Minibinder mutants against a bacterial Activator of Hsp90 ATPase 1 family protein

The target is a bacterial Activator of Hsp90 ATPase 1 family protein.

Target sequence: MKVPFDRAWAFLTDPTSLHLWTVDFALAPPEPRGDTFRVRTPRGELDLFIRADHDTGVIDFHFGRDGQYRCSPSRLFRTGDGVLYIFTQFEPPGAAPGLFETLVENVRKELQILKSVLESQ

Starting binder sequence: GEEEEEKAQELEVFSKDLKEYFKELKKKIKEAKKDGVKNVAFLFPMDDGISPEMYKEVKKSPAEVLREVRKNR

Computed backbone of the complex, before any changes:
């Protein structure tokens, strides 16, 4: 993406922006709930916290229900001409056939939306 | 020139950071496999409408990802 690192960083690490770029996931701006945010999804509500480190570009999304969290790791890199963002999608344990492929396709769409939003600013 | 030297230095830092990321990610993949995870995908946006194939990757390496990024530059 051809954007300044800090612009991409601020957008990616703001939990209240999640609905602006995620697909089939955040239906509304996540709501603060103490140390976490509540995310409304088509499949129910999730708790979210983001563990981010500006010096390394690490952005780990921790989504949980009932205190059990799974991590979706990502990282933002400086490339000299802009930034590279890599998102890692794990297959959920016990996923029905086809679910992983759907999740991956949704992430592909999310990354295109992300690129469009950040590059239009 | 100074611009060419700065680009080379930034590419070297980027390459090192990418290798470190995949090293840490391999650890996370091993832990996830113990929990029954079978497949992992690494996804990134590409400029100019050129997209690498989405990688179904327990087995893909940082070198494979870096080649796809470079091919699209």
């Amino acid at each position: 993406m051809k954007v300044p690192f800090d612009r991409a960083w601020a957008f990616l690490t703001d939990p209240t922006s999640l609905h602006l770029w995620t697909v089939d996931f955040a239906l509304a701006p996540p709501e603060p709930r103490g140390d976490t945010f509540r995310v409304r999804t088509p499949r129910g509500e999730l708790d979210l916290f983001i563990r981010a480190d500006h010096d390394t570009g690490v952005i780990d999304f921790h989504f949980g229900r009932d205190g059990q969290y799974r991590c979706s790791p990502s990282r933002l890199f400086r490339t000299g001409d802009g930034v590279l963002y890599i998102f890692t999608q794990f297959e959920p344990p016990g996923a029905a056939p086809g679910l992983f492929e759907t999740l991956v396709e949704n992430v592909r769409k999310e990354l295109q939306i992300l690129k469009s939003v950040l590059e239009s600013q | 020139g100074e611009e060419e030297e700065e680009k080379a230095q930034e590419l070297e830092v980027f390459s090192k950071d990418l290798k470190e990321y995949f090293k840490e990610l391999k650890k996370k993949i091993k832990e996830a496999k113990k929990d029954g995870v079978k497949n992992v995908a690494f996804l990134f946006p590409m400029d100019d409408g050129i997209s690498p194939e989405m990688y179904k990757e327990v087995k893909k390496s940082p070198a494979e990802v870096l080649r796809e990024v470079r091919k699209n530059r």

All structures here are computed models, so every effect on binding is a prediction rather than a measurement.

The first mutant changes the starting binder's Lys28 to His in its first helix, Phe44 to Trp in its strand and Asp47 to Ala in a loop. Lys28 forms a salt bridge with target Asp60 and lies against Pro73, Phe44 rests on target Leu84 and Ile86, and Asp47 has no lasting contact. Predicted binding is essentially unchanged, and the starting design remains the parent. His28 trades the salt bridge for contact with target Phe90 and Trp44 keeps the same partners, suggesting room for a larger ring.

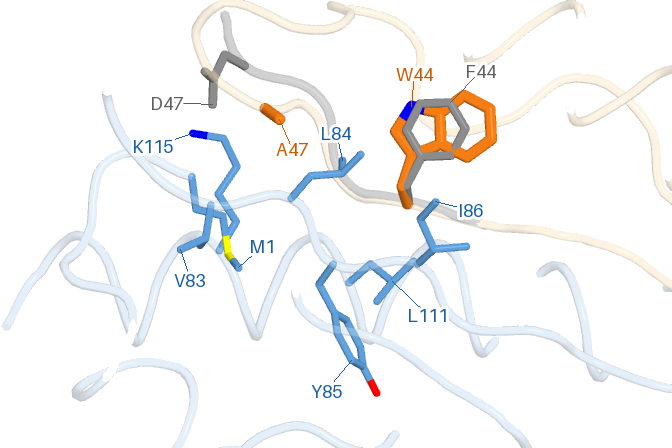
Phe44 to Trp and Asp47 to Ala near target Leu84, Ile86 and Lys115, with old side chains gray, new ones orange and target residues blue. Each close-up shows one of several predicted models, with close polar atoms joined by dashes; the discussion ignores those that don't recur across predictions.

The next mutant combines Leu25 to Val and Lys27 to Ala in the first helix with Lys38 to Arg in a loop. Leu25 sits on target Pro73 and Thr88, Lys27 has no regular partner, and Lys38 grazes target Glu91. The mutant is a comparable predicted binder and is not kept. Val25 only brushes the target, while Arg38 gains a backbone hydrogen bond to Glu91, so close packing at position 25 appears dispensable.

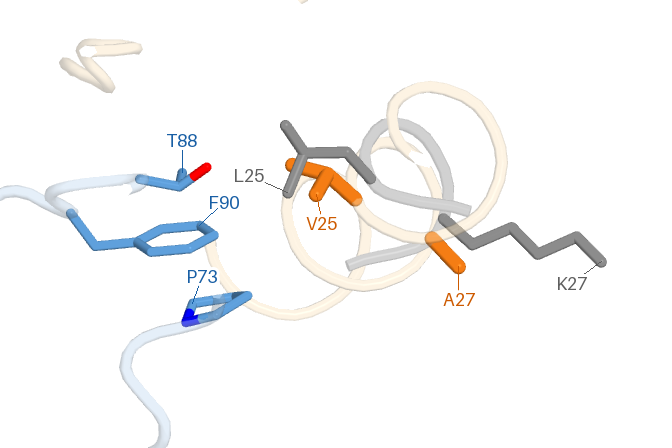
Leu25 to Val and Lys27 to Ala, with target Pro73, Thr88 and Phe90.

Lys38 to Arg is then paired with Asn39 to Phe and Met46 to Leu. In the parent, loop residue Asn39 hydrogen-bonds to target Glu91 through both backbone and side chain and touches Phe100, while strand residue Met46 skims target Gln112 and Lys115. Predicted binding holds level, and the parent stays. The pose shifts: Arg38 takes over the backbone pairing and forms salt bridges with target Glu91 and Glu101, Phe39 meets Thr88 and Phe90, and Leu46 meets Leu84. The strand seems to slip by a residue into an equivalent arrangement.

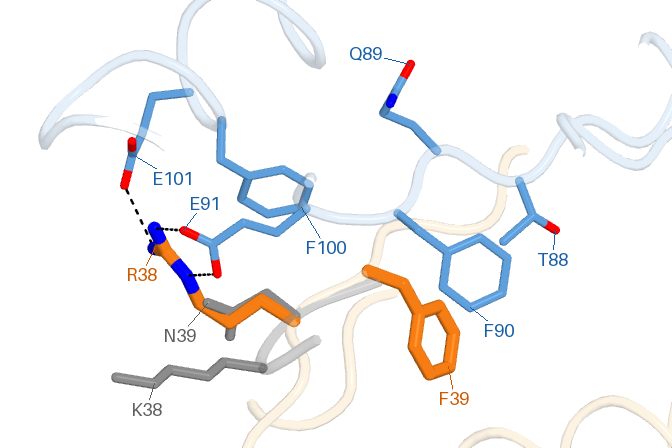
Asn39 to Phe and Lys38 to Arg near target Phe90, Glu91 and Glu101.

Lys28 to Ile and Met46 to Gln replace the binder's salt-bridge partner for target Asp60 and its light contact with Gln112 and Lys115. The result is neither a better nor a poorer predicted binder and is set aside. Ile28 leans on target Phe90 and Gln46 on Gln112. As with histidine at position 28, the salt bridge seems replaceable.

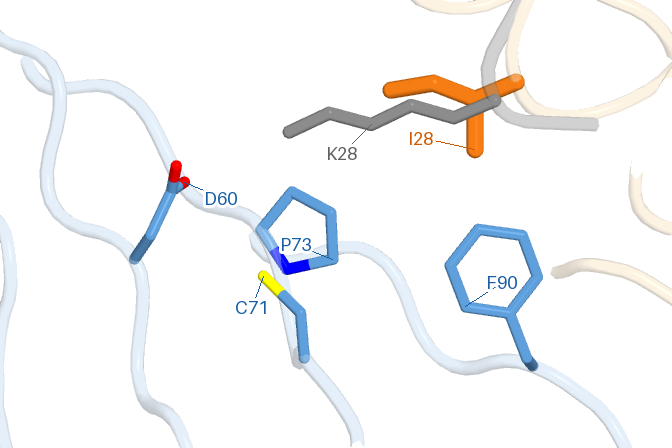
Lys28 to Ile beside target Asp60, Pro73 and Phe90.

Asp35 to Glu alters the end of the first helix, where the aspartate just reaches target Pro93. Predicted binding stays about the same, as does the parent. Glu35 makes no consistent contact, as suits a peripheral position.

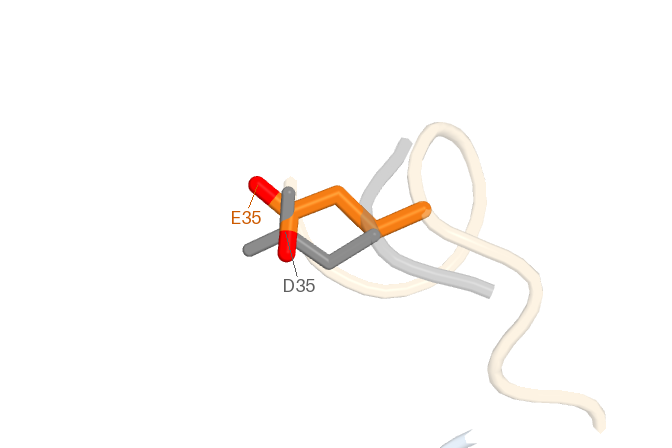
Asp35 to Glu, with no target residue near enough to draw.

Another mutant carries Ala32 to Gly, Asn39 to Ile and Leu43 to Met. Helical Ala32 touches target Phe90 and Asn39 bonds to Glu91, while strand residue Leu43 pairs backbones with target Phe87 and lies against Val104, Val107 and Arg108. This is a poorer predicted binder and is dropped. No reliable pose emerges. Glycine may loosen the helix and isoleucine cannot make side-chain hydrogen bonds, but the responsible change is unknown.

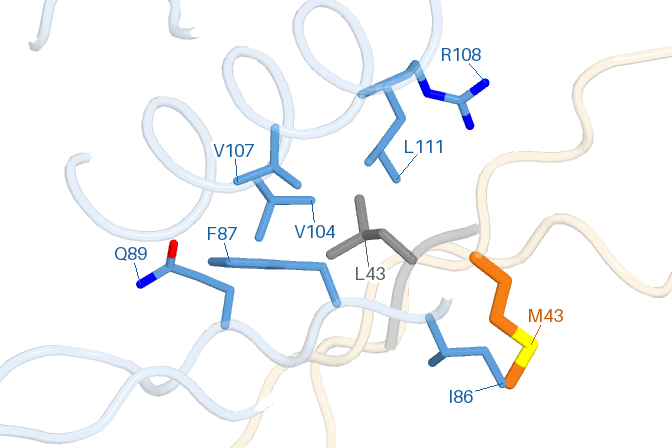
Leu43 to Met laid onto the parent's pose, near target Phe87, Val104, Val107 and Arg108.

Glu20 to Ser, Leu25 to Val and Asn39 to Lys come next. Glu20, in the first helix, grazes target Arg75, Leu25 covers Pro73 and Thr88, and Asn39 holds Glu91. The mutant is a better predicted binder and becomes the parent. Ser20 and Val25 touch the target only lightly, whereas Lys39 keeps the backbone pairing with Glu91 and adds a salt bridge to target Glu101. A positive charge beside these glutamates plausibly helps, although it is not tested alone.

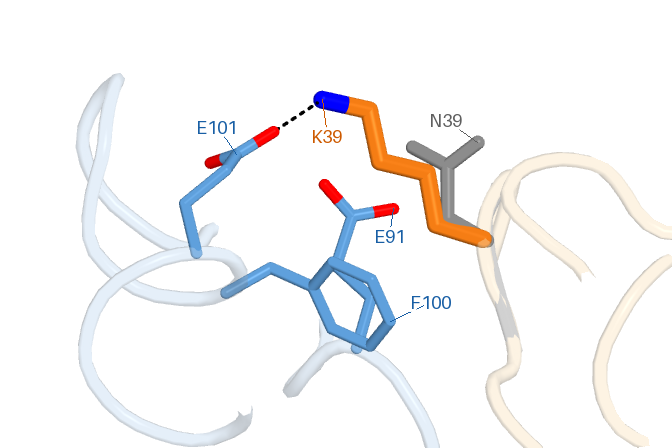
Asn39 to Lys with target Glu91, Phe100 and Glu101.

Leu18 to Arg and Glu24 to Leu both fall in the first helix. Leu18 rests on target Phe77, and Glu24 forms a salt bridge with target Arg75 in this parent. A much poorer predicted binder results, and it is discarded. The complex cannot be placed with confidence. Putting a charge into a hydrophobic contact and removing an ion pair could each contribute.

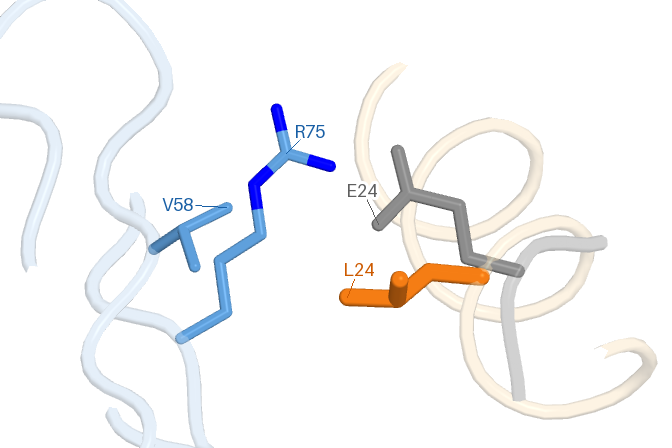
Glu24 to Leu near target Val58 and Arg75.

The following mutant makes the changes Asp17 to Ala, Leu43 to Asn and Gly49 to Ser. Helical Asp17 touches target Phe77 and has a backbone hydrogen bond to Arg75, Leu43 contacts Phe87, Val104 and Val107, and loop residue Gly49 bonds through its backbone to target Gln112. This is a much better predicted binder and the new parent. Ala17 keeps the old contacts. Asn43 retains the strand pairing, hydrogen-bonds to the backbone of target Val104 and touches Val107, Arg108 and Leu111, while Ser49 bonds to target Met1 and Thr79. Polar anchoring and removal of a charge beside Phe77 may both help, but their shares cannot be separated.

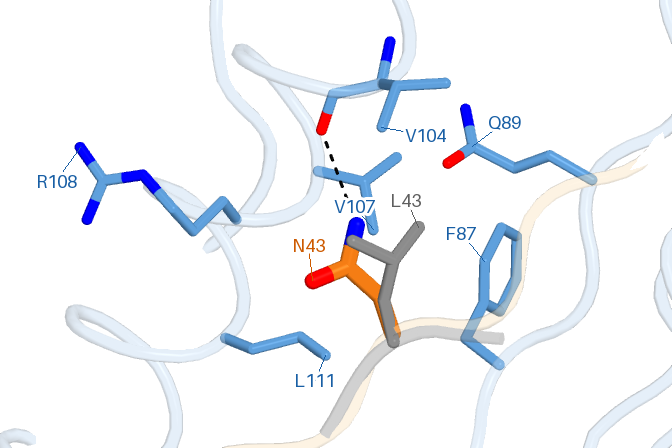
Leu43 to Asn among target Phe87, Val104, Arg108 and Leu111.

Glu24 to Val, Lys28 to Pro and Asp47 to Leu are tested together. Glu24 now only skims target Arg75, Lys28 lies on Pro73 and Phe90, and Asp47 bonds to the backbone of target Met1 and touches Lys115, close to the like-charged Glu119. The mutant is a far poorer predicted binder and is not retained. It has no dependable pose. Because histidine and isoleucine were tolerated at position 28, disruption of the helix by proline is a reasonable suspect.

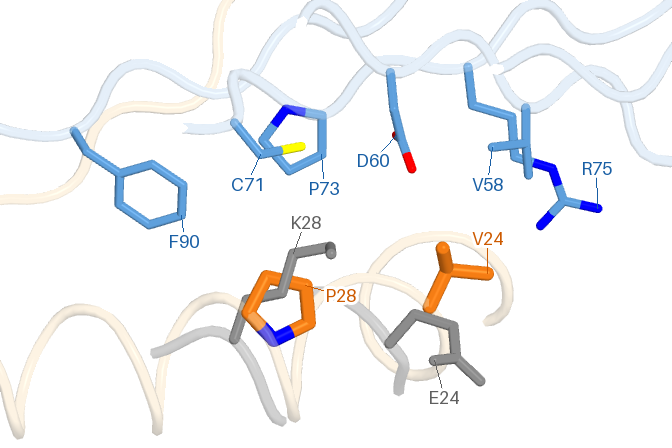
Lys28 to Pro and Glu24 to Val near target Pro73, Arg75 and Phe90.

Binder Glu2 to Lys changes a helix residue with no stable target contact, and the accompanying Met46 to Glu changes one that grazes target Lys115. The pair gives a poorer predicted binder, leaving the parent in place. The new lysine finds no partner, and Glu46 takes the bond to the target Met1 backbone as binder Asp47 loses it, along with its Lys115 contact. Adjacent acidic side chains may compete here.

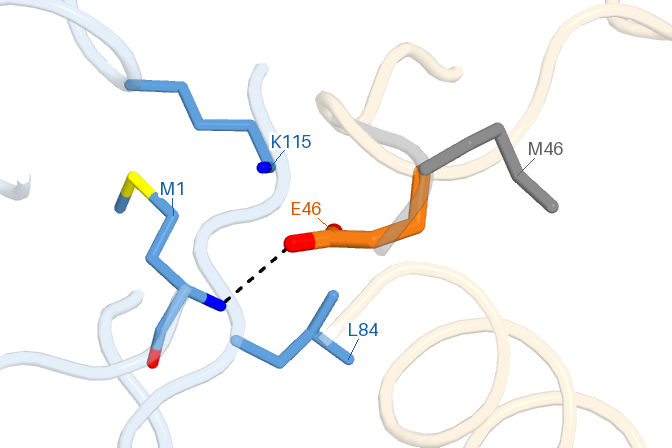
Met46 to Glu beside target Met1, Leu84 and Lys115.

Tyr21 to Ile and Glu24 to Met alter the middle of the first helix. Tyr21 lies across target Pro73, Ser74, Arg75, Phe77 and Ile86 and hydrogen-bonds to Thr88 and the Pro73 backbone, while Glu24 brushes Arg75. This much poorer predicted binder is rejected. Ile21 reaches only Arg75, and Met24 settles on Pro73, Thr88 and Phe90. Its new packing apparently cannot replace the tyrosine's broad ring and hydroxyl.

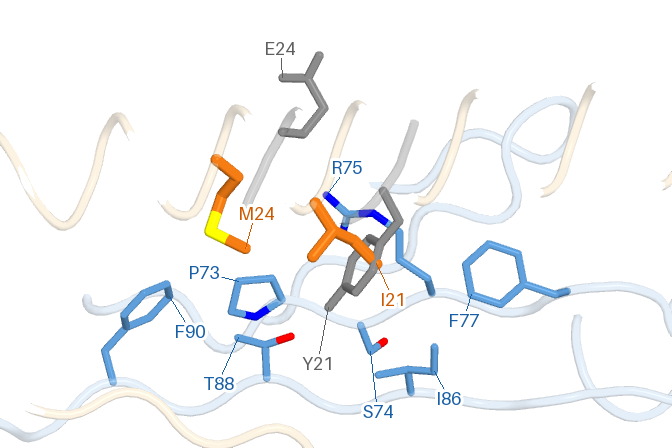
Tyr21 to Ile and Glu24 to Met over target Pro73, Arg75, Phe77 and Thr88.

Pro45 to Ala is a single change in the strand, where the proline touches target Met1 and Leu111. The mutant is a better predicted binder and replaces the parent. Ala45 keeps those contacts and adds a backbone hydrogen bond with target Tyr85. Proline lacks an amide hydrogen, so alanine probably lets the strand pairing extend.

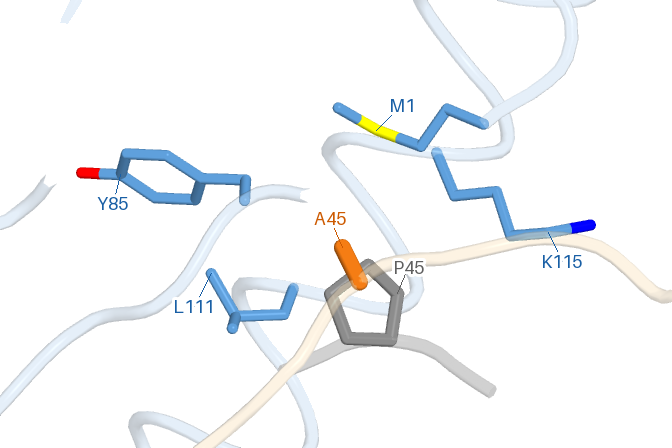
Pro45 to Ala next to target Met1, Tyr85 and Leu111.

Ile29 to His in the first helix is combined with Phe42 to Leu and Ala45 to Gln in the strand. Ile29 contacts target Phe90, Phe42 contacts Thr88, and Ala45 pairs with Tyr85 beside Met1 and Leu111. The combination is a far poorer predicted binder and goes no further. The new residues keep these partners and even add some, so their contacts do not explain the loss. Binder Asn43 does lose touch with target Arg108 and Leu111, hinting at a less well seated strand.

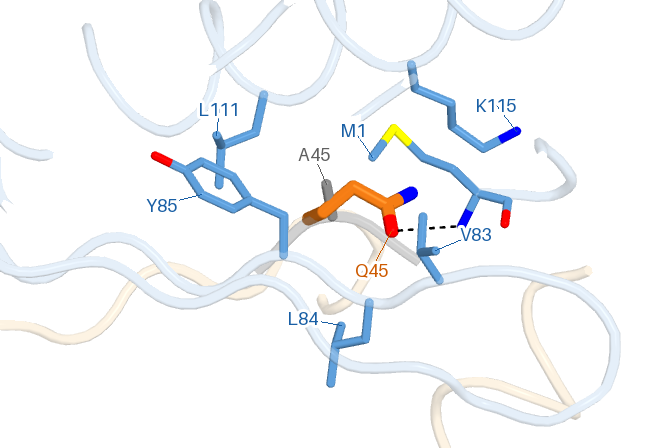
Ala45 to Gln with target Met1, Tyr85 and Leu111.

Met46 to Ala shortens a strand residue that now rests on target Leu84, while Pro62 to Ile changes a second-helix residue with no persistent target contact. The outcome is a better predicted binder, which is carried forward. Ala46 still touches Leu84 and Ile62 has no partner, leaving the gain unexplained by their contacts. Removing proline might steady the binder's own helix.

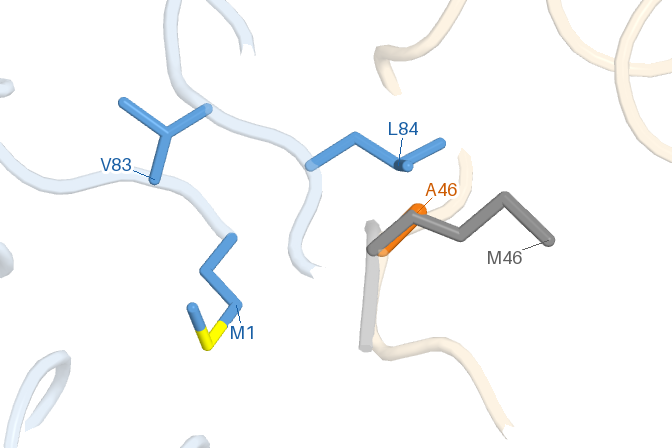
Met46 to Ala near target Met1, Val83 and Leu84.

Tyr21 to Thr and Asp47 to Lys replace the ring spanning target Pro73 to Phe77 and the loop residue touching target Met1 and Lys2. Relative to the parent, this is a much poorer predicted binder, and it is dropped. Thr21 sits by target Thr56, Val58 and Arg75, without the bonds to Pro73 and Thr88, and Lys47 loses steady contact. As with isoleucine, loss of the tyrosine is the likely main cost, though neither change is isolated.

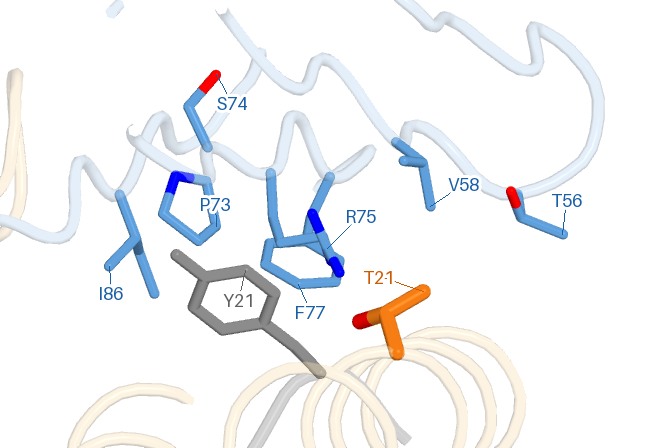
Tyr21 to Thr near target Thr56, Val58, Pro73 and Arg75.

Phe22 to Tyr in the first helix is tested with Asn43 to Trp and Phe44 to Glu. Phe22 touches target Ile86, Asn43 bonds to Phe87 and the Val104 backbone, and Phe44 covers Leu84 and Ile86. The mutant is a far poorer predicted binder, and the parent stands. Tyr22 loses its contact, Trp43 loses the Val104 hydrogen bond, and Glu44 reaches only Leu84. Uncovering Ile86 and placing a charge on this hydrophobic patch probably contribute.

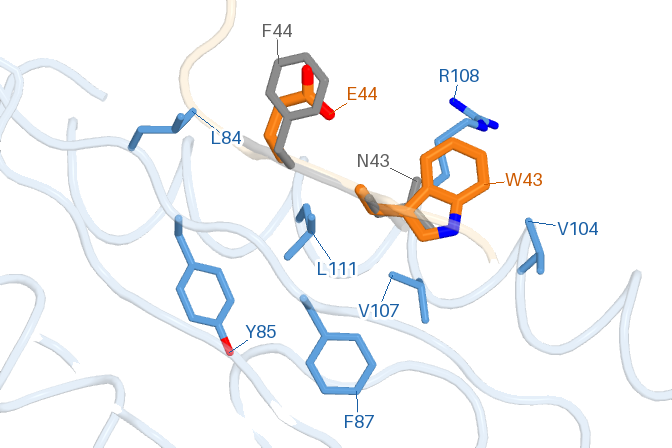
Asn43 to Trp and Phe44 to Glu with target Leu84, Phe87, Val104 and Arg108.

The best design overall carries Asp17 to Ala, Glu20 to Ser, Leu25 to Val, Asn39 to Lys, Leu43 to Asn, Pro45 to Ala, Met46 to Ala, Gly49 to Ser and Pro62 to Ile. It is a much better predicted binder than the starting design, with a confidently modeled interface.

Final binder sequence: GEEEEEKAQELEVFSKALKSYFKEVKKKIKEAKKDGVKKVAFNFAADDSISPEMYKEVKKSIAEVLREVRKNR

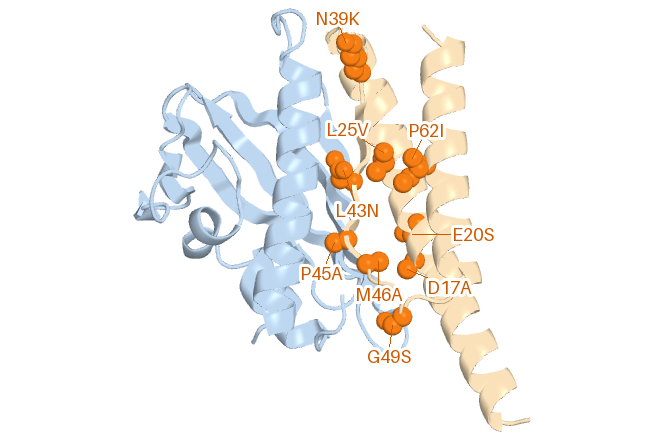
The final complex, with the target pale blue, the binder pale orange and side chains that differ from the start as orange spheres.

The predictions favor a binder strand whose positions 39, 41, 43 and 45 pair backbones with target Glu91, Gln89, Phe87 and Tyr85. Alanine at 45 in place of proline is the only gain traced to a single change. With less certainty, they favor lysine at 39 near target Glu101, asparagine at 43 to reach the Val104 backbone, and an aromatic ring at 44 over Leu84 and Ile86. In the first helix they favor tyrosine at 21, bonded to target Pro73 and Thr88, with hydrophobic residues at 14 and 18 on Phe77, at 22 on Ile86 and at 29 on Phe90. Binder positions 25, 28 and 35 tolerate some variation. The features to avoid, each seen only alongside other changes, are smaller replacements for Tyr21, proline within the first helix, charges at binder positions 18 and 44, and glutamate at 46.